Designing a nanobody against a Rieske protein

A tryptophan, borne on a loop just after a proline, is the most distinctive residue of this site on a Rieske (2Fe-2S) protein from Pseudomonadota. The binder is a nanobody (VHH). Everything said here about binding rests on how a predicted interface is rated, so structures and outcomes alike are computed, not measured.

Target sequence: MKEILLADFDEIPERGRKIFSVEGVQVGIFRIDDQIYAWRNTCPHQGGPVCQGKLMRAVEERLDDQHRSLGVHFIEGSLNIICPWHGYEFDVRTGRYAGAADLHLIPQPHQVREGKIYVSIDD

Starting nanobody: QVQLQESGGGLVQPGGSLRLSCAASGSSIIDKSIGWYRQAPGKQREPVAISVDEGITVYAEPVKGRFTISRDNAQNKVYLQMNSLKPEDTAVYYCWLFDYILRRLSWGQGTQVTVSS

Structure prediction before any mutation:
């Protein structure tokens, strides 16, 4: 493992992301409420460029007392990344797939120190 | 429901070019991902090029630098310009759309591309 200075914290837009390529590895760096989340740009489904997908709030179907649909509504405060290849949707904070399968984004080891973002890459 | 209709496939020699077109109807392509998959005989359907939105496109590695996807929201169409074609590009090419609100995939019926000498 070696540690590489990747970026300044302020380069990452709030509720947004940047994609970096470092020594043949592509990583997505996300910022939510001034916290950094780092994921590999490789979808666990079939290897698609998941971090280049669409960022949007999670959605839910709301039901009435008779289990009839009241429509689809955004979940406030959430942020999901949707892989552009097959539409697999993941929570950016936890990396977990939104569906029933046990699937998650591939973690990228990182640290934030003195306003700078470092990533750990295998030698 | 969105319906997708491909056109522009055909037979071409190696090194040649083709331009595929996909017309969408029943819904606007604005705010949706739209693009192209392909399936060669005996292989799984694989992504080729996806327009995530107006500003983001993604390409599969075998086609980078040779294929260009473009989107025309006003005409509700997406195009695939295929240059420097190789025999391994031979496949049925499918238009593909993902609706982010409905979380729904839609597929066209496909157009055959054959690269042969």
């Amino acid at each position: 493992m070696k540690e590489i200075l990747l970026a300044d914290f302020d380069e990452i837009p709030e509720r947004g992301r940047k994609i970096f390529s470092v020594e043949g590895v592509q990583v997505g760096i996300f910022r939510i409420d001034d916290q950094i989340y780092a994921w590999r740009n490789t979808c666990p489904h079939q290897g698609g460029p998941v971090c280049q997908g669409k960022l949007m709030r999670a959605v839910e179907e709301r039901l009435d007392d008779q289990h009839r649909s009241l429509g689809v509504h955004f979940i406030e405060g959430s942020l999901n990344i949707i892989c552009p290849w097959h539409g697999y949707e993941f929570d950016v904070r936890t990396g977990r797939y939104a569906g029933a399968a046990d699937l998650h984004l591939i973690p990228q080891p990182h640290q934030v120190r003195e306003g700078k973002i470092y990533v750990s890459i295998d030698d | 429901q969105v319906q997708l209709q491909e056109s522009g496939g055909g037979l071409v020699q190696p090194g040649g070019s083709l331009r595929l077109s996909c017309a969408a109807s029943g819904s606007s392509i604005i705010d949706k991902s739209i693009g192209w998959y392909r399936q060669a005989p005996g292989k799984q359907r694989e992504p080729v090029a996806i327009s995530v939105d107006e500003g983001i496109t993604v390409y599969a590695e075998p086609v980078k630098g040779r294929f260009t996807i473009s989107r025309d929201n006003a005409q509700n169409k997406v195009y695939l310009q295929m240059n420097s074609l190789k025999p391994e590009d031979t496949a049925v090419y499918y238009c593909w759309l993902f609706d982010y609100i409905l979380r729904r995939l839609s597929w066209g019926q496909g157009t055959q591309v054959t690269v042969s000498s």

Residues are numbered sequentially along each chain, without an antibody numbering scheme. At the start, the target's Trp85 lies against the binder's framework Pro47 and CDR3 Trp96, and its backbone hydrogen-bonds to framework Tyr37. The binder's CDR2 covers the neighbouring Pro84, while CDR3 reaches across the target's strands. Each candidate is made from, and compared with, the best design so far, called the parent.

Q: What happens with Phe98Tyr/Tyr100Arg, both in CDR3?

A: The modelled interface deteriorates sharply. In the parent, Phe98 rests on the target's Gly87, and Tyr100 lies against its Lys54, Met56 and Ile82. The candidate cannot be placed reliably on the target. Arginine may be a poor substitute for a ring beside greasy side chains and a positive lysine, but the hydroxyl added at 98 could also be responsible.

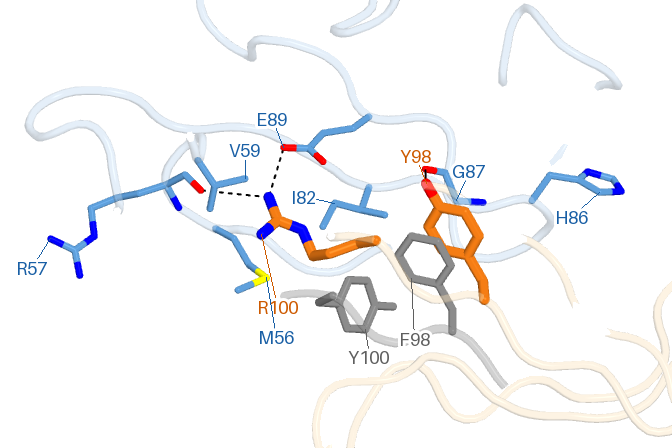
Phe98Tyr/Tyr100Arg is shown near the target's Met56, Ile82 and Gly87, with old side chains gray, new ones orange and target residues blue. Throughout, dashed lines are the polar contacts of just the one model drawn; only those that persist from model to model count as bonds in the text.

Q: How does Val58Pro/Tyr100Ser fare, with one change in CDR2 and one in CDR3?

A: A large loss is predicted. The parent's Val58 sits against the target's Pro49, Gln52 and Pro84. Proline there constrains the backbone and removes its amide hydrogen, while serine is probably too small to cover Met56 and Ile82 as Tyr100 does. No dependable binding pose emerges, and either change could be the cause.

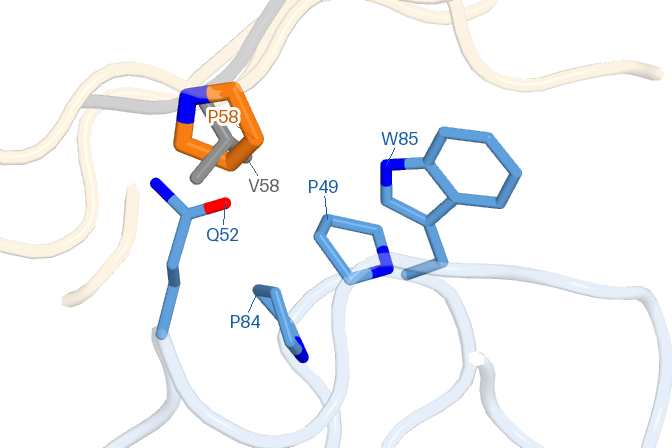
Val58Pro is shown with the target's Pro49, Gln52, Pro84 and Trp85.

Q: What about Tyr100Asp/Arg103Leu in CDR3?

A: This pair is predicted to destabilize the complex severely. The parent's Arg103 forms a salt bridge with the target's Glu89, which leucine cannot do, and aspartate brings a charge to the largely nonpolar patch under Tyr100. With the candidate's position uncertain, these explanations are plausible but cannot be separated.

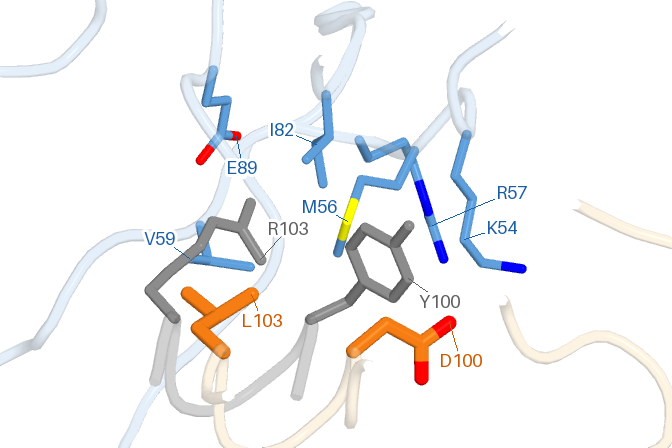
Tyr100Asp/Arg103Leu is shown with the target's Lys54, Met56, Ile82 and Glu89.

Q: What does Arg103Met do on its own?

A: It is expected to hurt. Methionine is long and flexible enough to touch the target's Glu89, but the salt bridge gives way to simple packing. Elsewhere, the binder's Trp96 loses its contact with the target's Trp85. Reach without charge appears to be insufficient at 103.

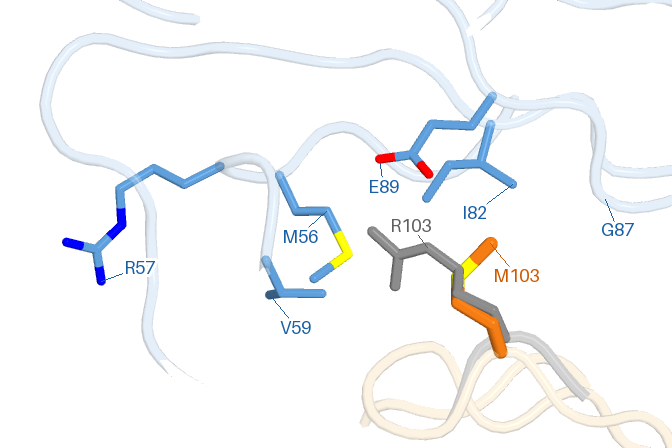
Arg103Met is shown with the target's Val59, Ile82 and Glu89.

Q: And Arg103Tyr at the same position?

A: The predicted loss is large. Tyrosine could in principle hydrogen-bond to the target's Glu89, but it is neutral and much stiffer than the arginine it replaces. The model settles on no trustworthy arrangement, which is consistent with a need for the charge pair.

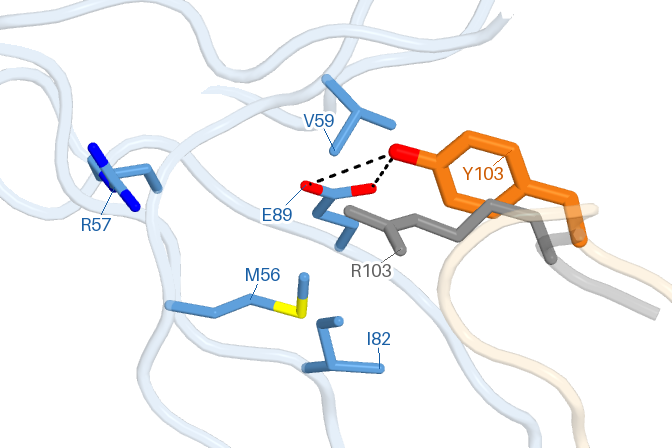
Arg103Tyr is shown beside the target's Met56, Val59 and Glu89.

Q: Back in CDR2, what comes of Val58Ile?

A: The modelled interface deteriorates. Isoleucine touches the target's Pro49, Gln52 and Pro84 just as valine does, and the binder's Phe98 even picks up a contact with the target's Ile82. These contacts do not explain the loss, though the extra methylene may be awkward in a snug space.

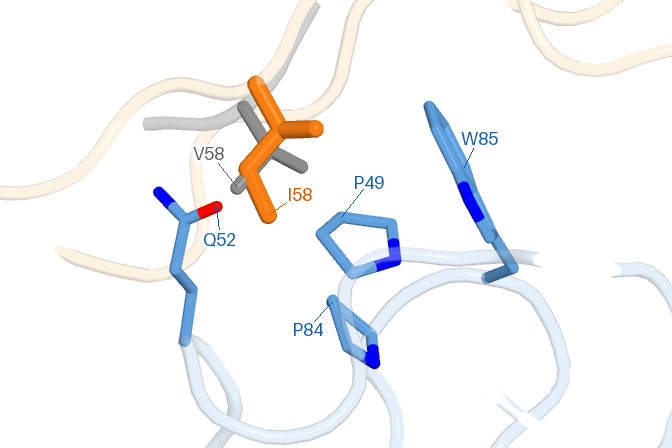
Val58Ile is shown among the target's Pro49, Gln52 and Pro84.

Q: How does Val58Phe compare with the parent?

A: It is expected to hurt badly, and no reliable pose is found. Aromatic rings often stack well on prolines, but the space valine occupies by the target's Pro49 and Pro84 may be too shallow for one. Taken with isoleucine, this suggests that the penalty at 58 grows with bulk.

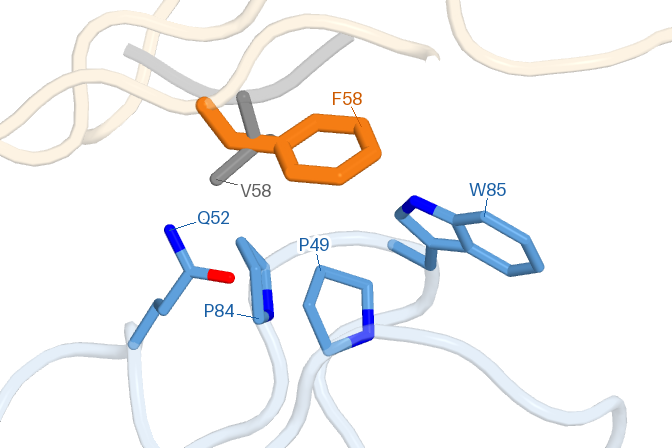
Val58Phe is shown with the target's Pro49, Pro84 and Trp85.

Q: What follows from Ile50Leu/Val52Asp in CDR2?

A: The pair is predicted to destabilize the complex. In the parent, Ile50 only grazes the target's Pro84 and Trp85, while Val52 packs against Lys54 and Pro84. Aspartate might pair with that lysine, but it also gives up a nonpolar surface and is costly to bury. The candidate's placement is unclear, and the leucine cannot be ruled out as a cause.

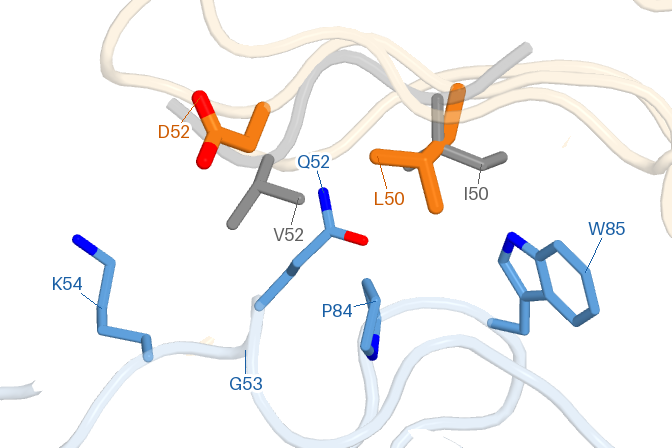
Ile50Leu/Val52Asp is shown near the target's Lys54, Pro84 and Trp85.

Q: What is the effect of Arg103Asn in CDR3?

A: The modelled interface deteriorates greatly, leaving no credible pose. Asparagine is polar, but it is short and uncharged, so it probably cannot replace arginine's link to the target's Glu89.

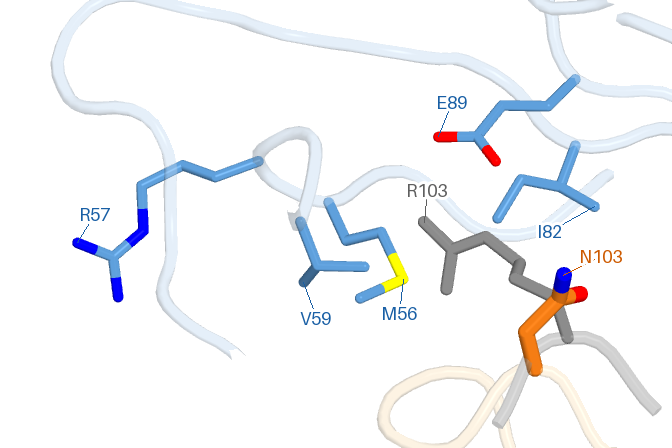
Arg103Asn is shown with the target's Arg57, Val59 and Glu89.

Q: And what of Arg103Lys?

A: A gain is predicted, and this candidate becomes the parent. Lysine keeps the salt bridge to the target's Glu89, which none of the neutral replacements could make. The shared contact does not explain why it surpasses arginine; perhaps its slimmer tip fits more easily. Lys103 is carried forward.

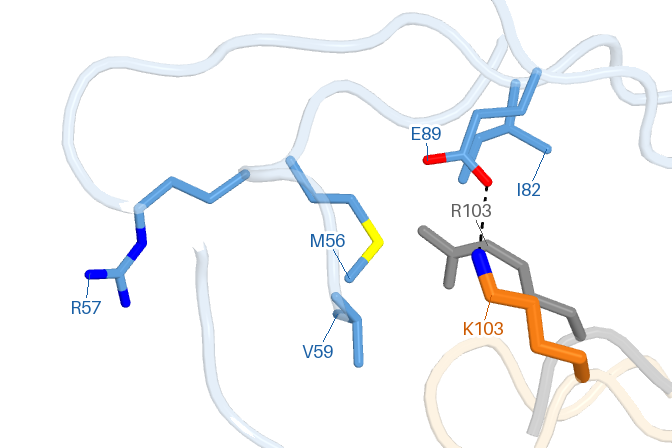
Arg103Lys is shown beside the target's Val59, Ile82 and Glu89.

Q: What does Ile56Leu do in CDR2?

A: The modelled interface is essentially unchanged. Both side chains merely brush the target's Arg17, Gln52 and Gly53, so moving a branch point at this edge probably matters little. The parent keeps Ile56.

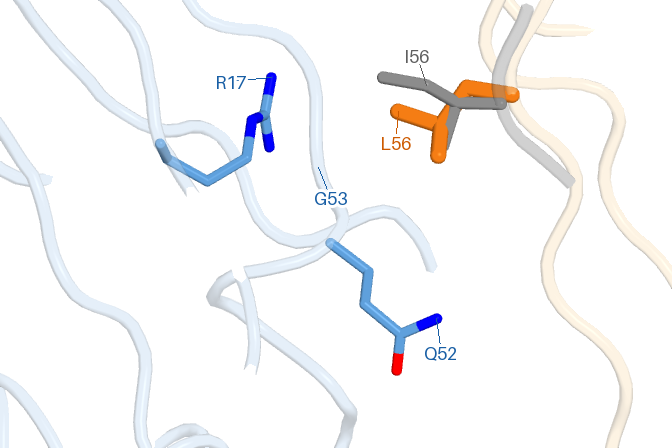
Ile56Leu is shown near the target's Arg17, Gln52 and Gly53.

Q: How does Val58Asn/Lys103Arg turn out?

A: It is predicted to destabilize the complex markedly. In the current parent, Val58 packs against the target's Pro49, Pro84 and Trp85. Asparagine keeps Pro49 and hydrogen-bonds to Trp85, but loses the packing on Pro84 and Trp85. Arg103 still pairs with Glu89. Returning to arginine undoes an earlier gain, yet the size of the drop suggests that the polar residue at 58 costs something too.

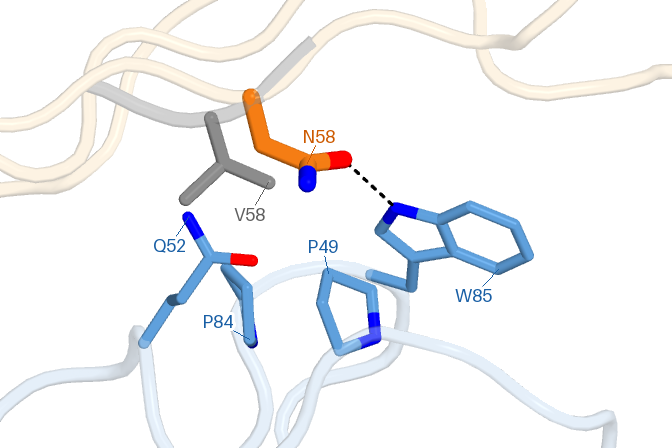
Val58Asn is shown with the target's Pro49, Pro84 and Trp85.

Q: What happens with Tyr59Arg in CDR2 and Tyr100Arg in CDR3 together?

A: The outcome is a heavy predicted loss, with no convincing placement on the target. The parent's Tyr59 hardly reaches the target's Trp85, whereas Tyr100 is well seated on Lys54, Met56 and Ile82. Suspicion therefore falls on Arg100, now seen in two poor candidates, although neither tests it alone.

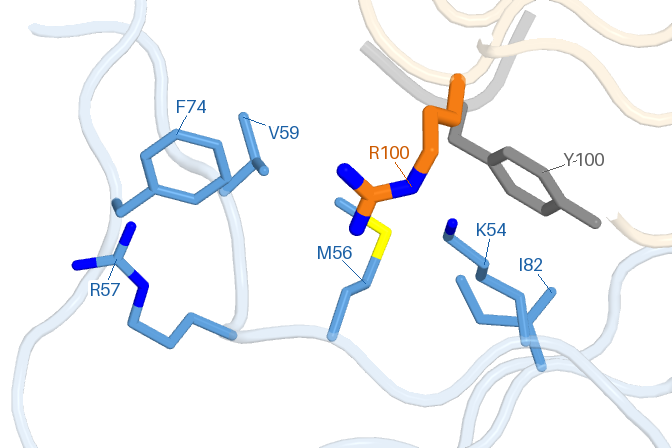
Tyr100Arg is shown with the variant laid onto the earlier design's pose, near the target's Lys54, Met56 and Ile82.

Q: What does Asp53Glu/Ile56Leu bring to CDR2?

A: The modelled interface improves, and both changes pass into the new parent. Asp53 makes only glancing contact with the target's Lys54, whereas glutamate, one methylene longer, forms a salt bridge with it. Leu56 still skims Arg17, Gln52 and Gly53. Since Ile56Leu alone made no real difference to the same parent, Glu53 is the likely source of the gain.

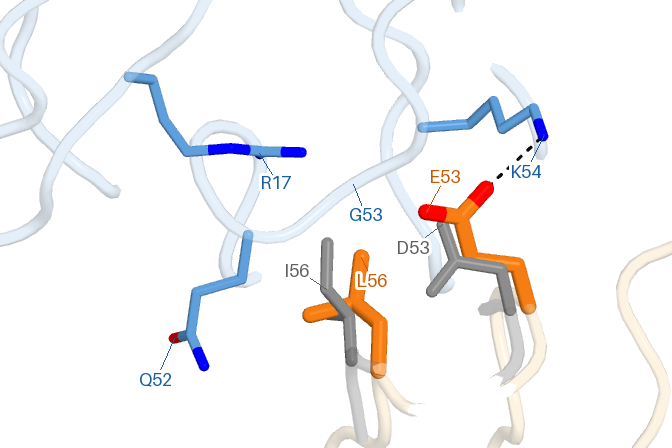
Asp53Glu/Ile56Leu is shown with the target's Arg17, Gln52, Gly53 and Lys54.

Q: In CDR3, what is the result of Phe98Arg?

A: It is expected to help, and Arg98 is carried forward. Phenylalanine packs on the target's Gly87, while arginine only lightly touches Trp85, His86 and Gly87. The new contacts arise elsewhere: the binder's Val58 gains the target's Gln52, and Lys103 packs on the target's Val59 and hydrogen-bonds to its backbone. Removing the ring may let the nanobody settle differently, making the benefit indirect.

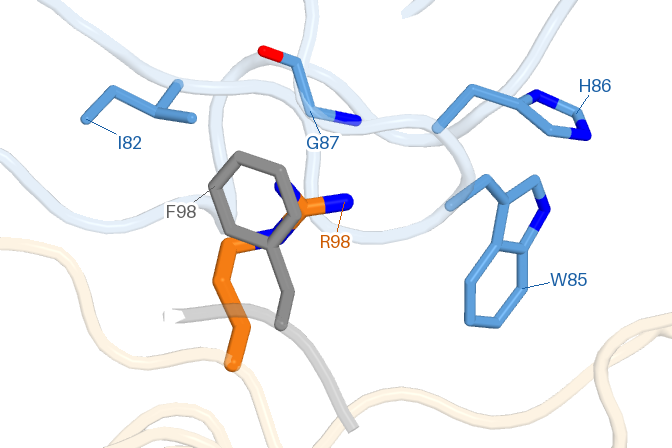
Phe98Arg is shown near the target's Trp85, His86 and Gly87.

Q: What about Ile101Leu, also in CDR3?

A: Neither a gain nor a loss is predicted. Ile101 lies against the target's Val72 and Phe74, and leucine keeps only Phe74. This hydrophobic patch seems to accept either shape, and the parent retains isoleucine.

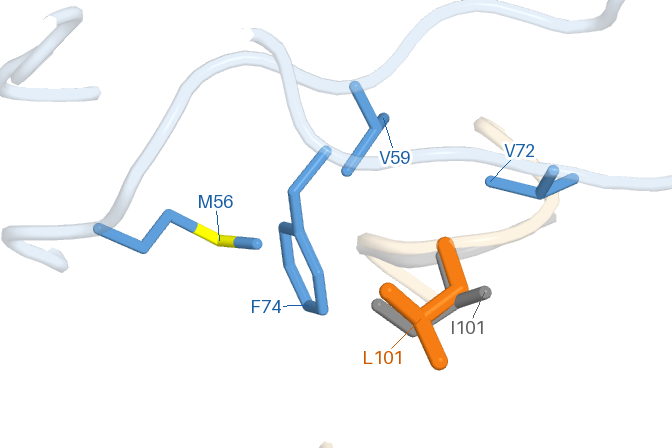
Ile101Leu is shown with the target's Val72 and Phe74.

Q: How does Leu56Tyr/Tyr100Phe fare?

A: The modelled interface deteriorates, so the parent stands. Tyr56 packs on the target's Arg17, which leucine only grazed, and Phe100 keeps tyrosine's contacts with Lys54, Met56 and Ile82. The binder's Ile50 gains the target's Pro84, but Val58 loses Trp85 and Lys103 no longer packs on the target's Val59. Either the bulk added at 56 or the hydroxyl removed at 100 might cause this shift.

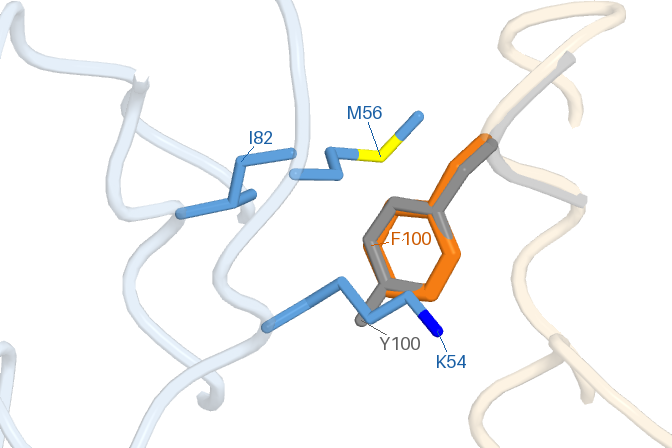
Tyr100Phe is shown against the target's Lys54, Met56 and Ile82.

The best design overall carries Asp53Glu/Ile56Leu/Phe98Arg/Arg103Lys. Its interface is modelled with confidence and represents a large predicted gain over the start.

Final nanobody: QVQLQESGGGLVQPGGSLRLSCAASGSSIIDKSIGWYRQAPGKQREPVAISVEEGLTVYAEPVKGRFTISRDNAQNKVYLQMNSLKPEDTAVYYCWLRDYILKRLSWGQGTQVTVSS

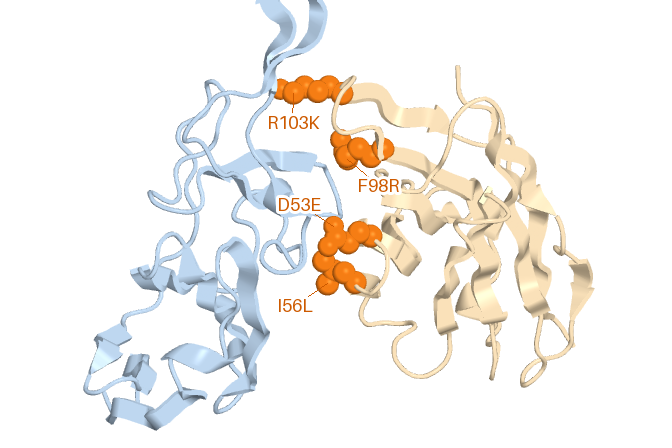
The whole final complex is shown with the target pale blue, the binder pale orange and the side chains that differ from the start as orange spheres.

So what does this target want from a binder? The predictions favor a nonpolar cradle for its Pro84 and Trp85 loop. The binder's Pro47, Ile50 and Val58 pack against the tryptophan, and Tyr37 hydrogen-bonds to its backbone, though the framework residues were never varied. Valine is the preferred side chain at 58, and the neighbouring Val52 lies on the target's Gly53 and Lys54.

Over the strands, the predictions favor tyrosine at 100 against the target's Lys54, Met56 and Ile82, with the caveat that it was only ever replaced alongside another change. Isoleucine or leucine at 101 suits the target's Phe74. Charges long enough to reach their partners complete the interface: glutamate at 53 for the target's Lys54, and lysine ahead of arginine at 103 for Glu89. Arginine is preferred to phenylalanine at 98, apparently indirectly, while 56 accepts isoleucine or leucine.

The clearest things to avoid, by these predictions, are a neutral residue at 103 and added bulk at 58. Proline or asparagine at 58, aspartate at 52, and small or charged side chains at 100 are also suspect, on the weaker evidence of paired changes.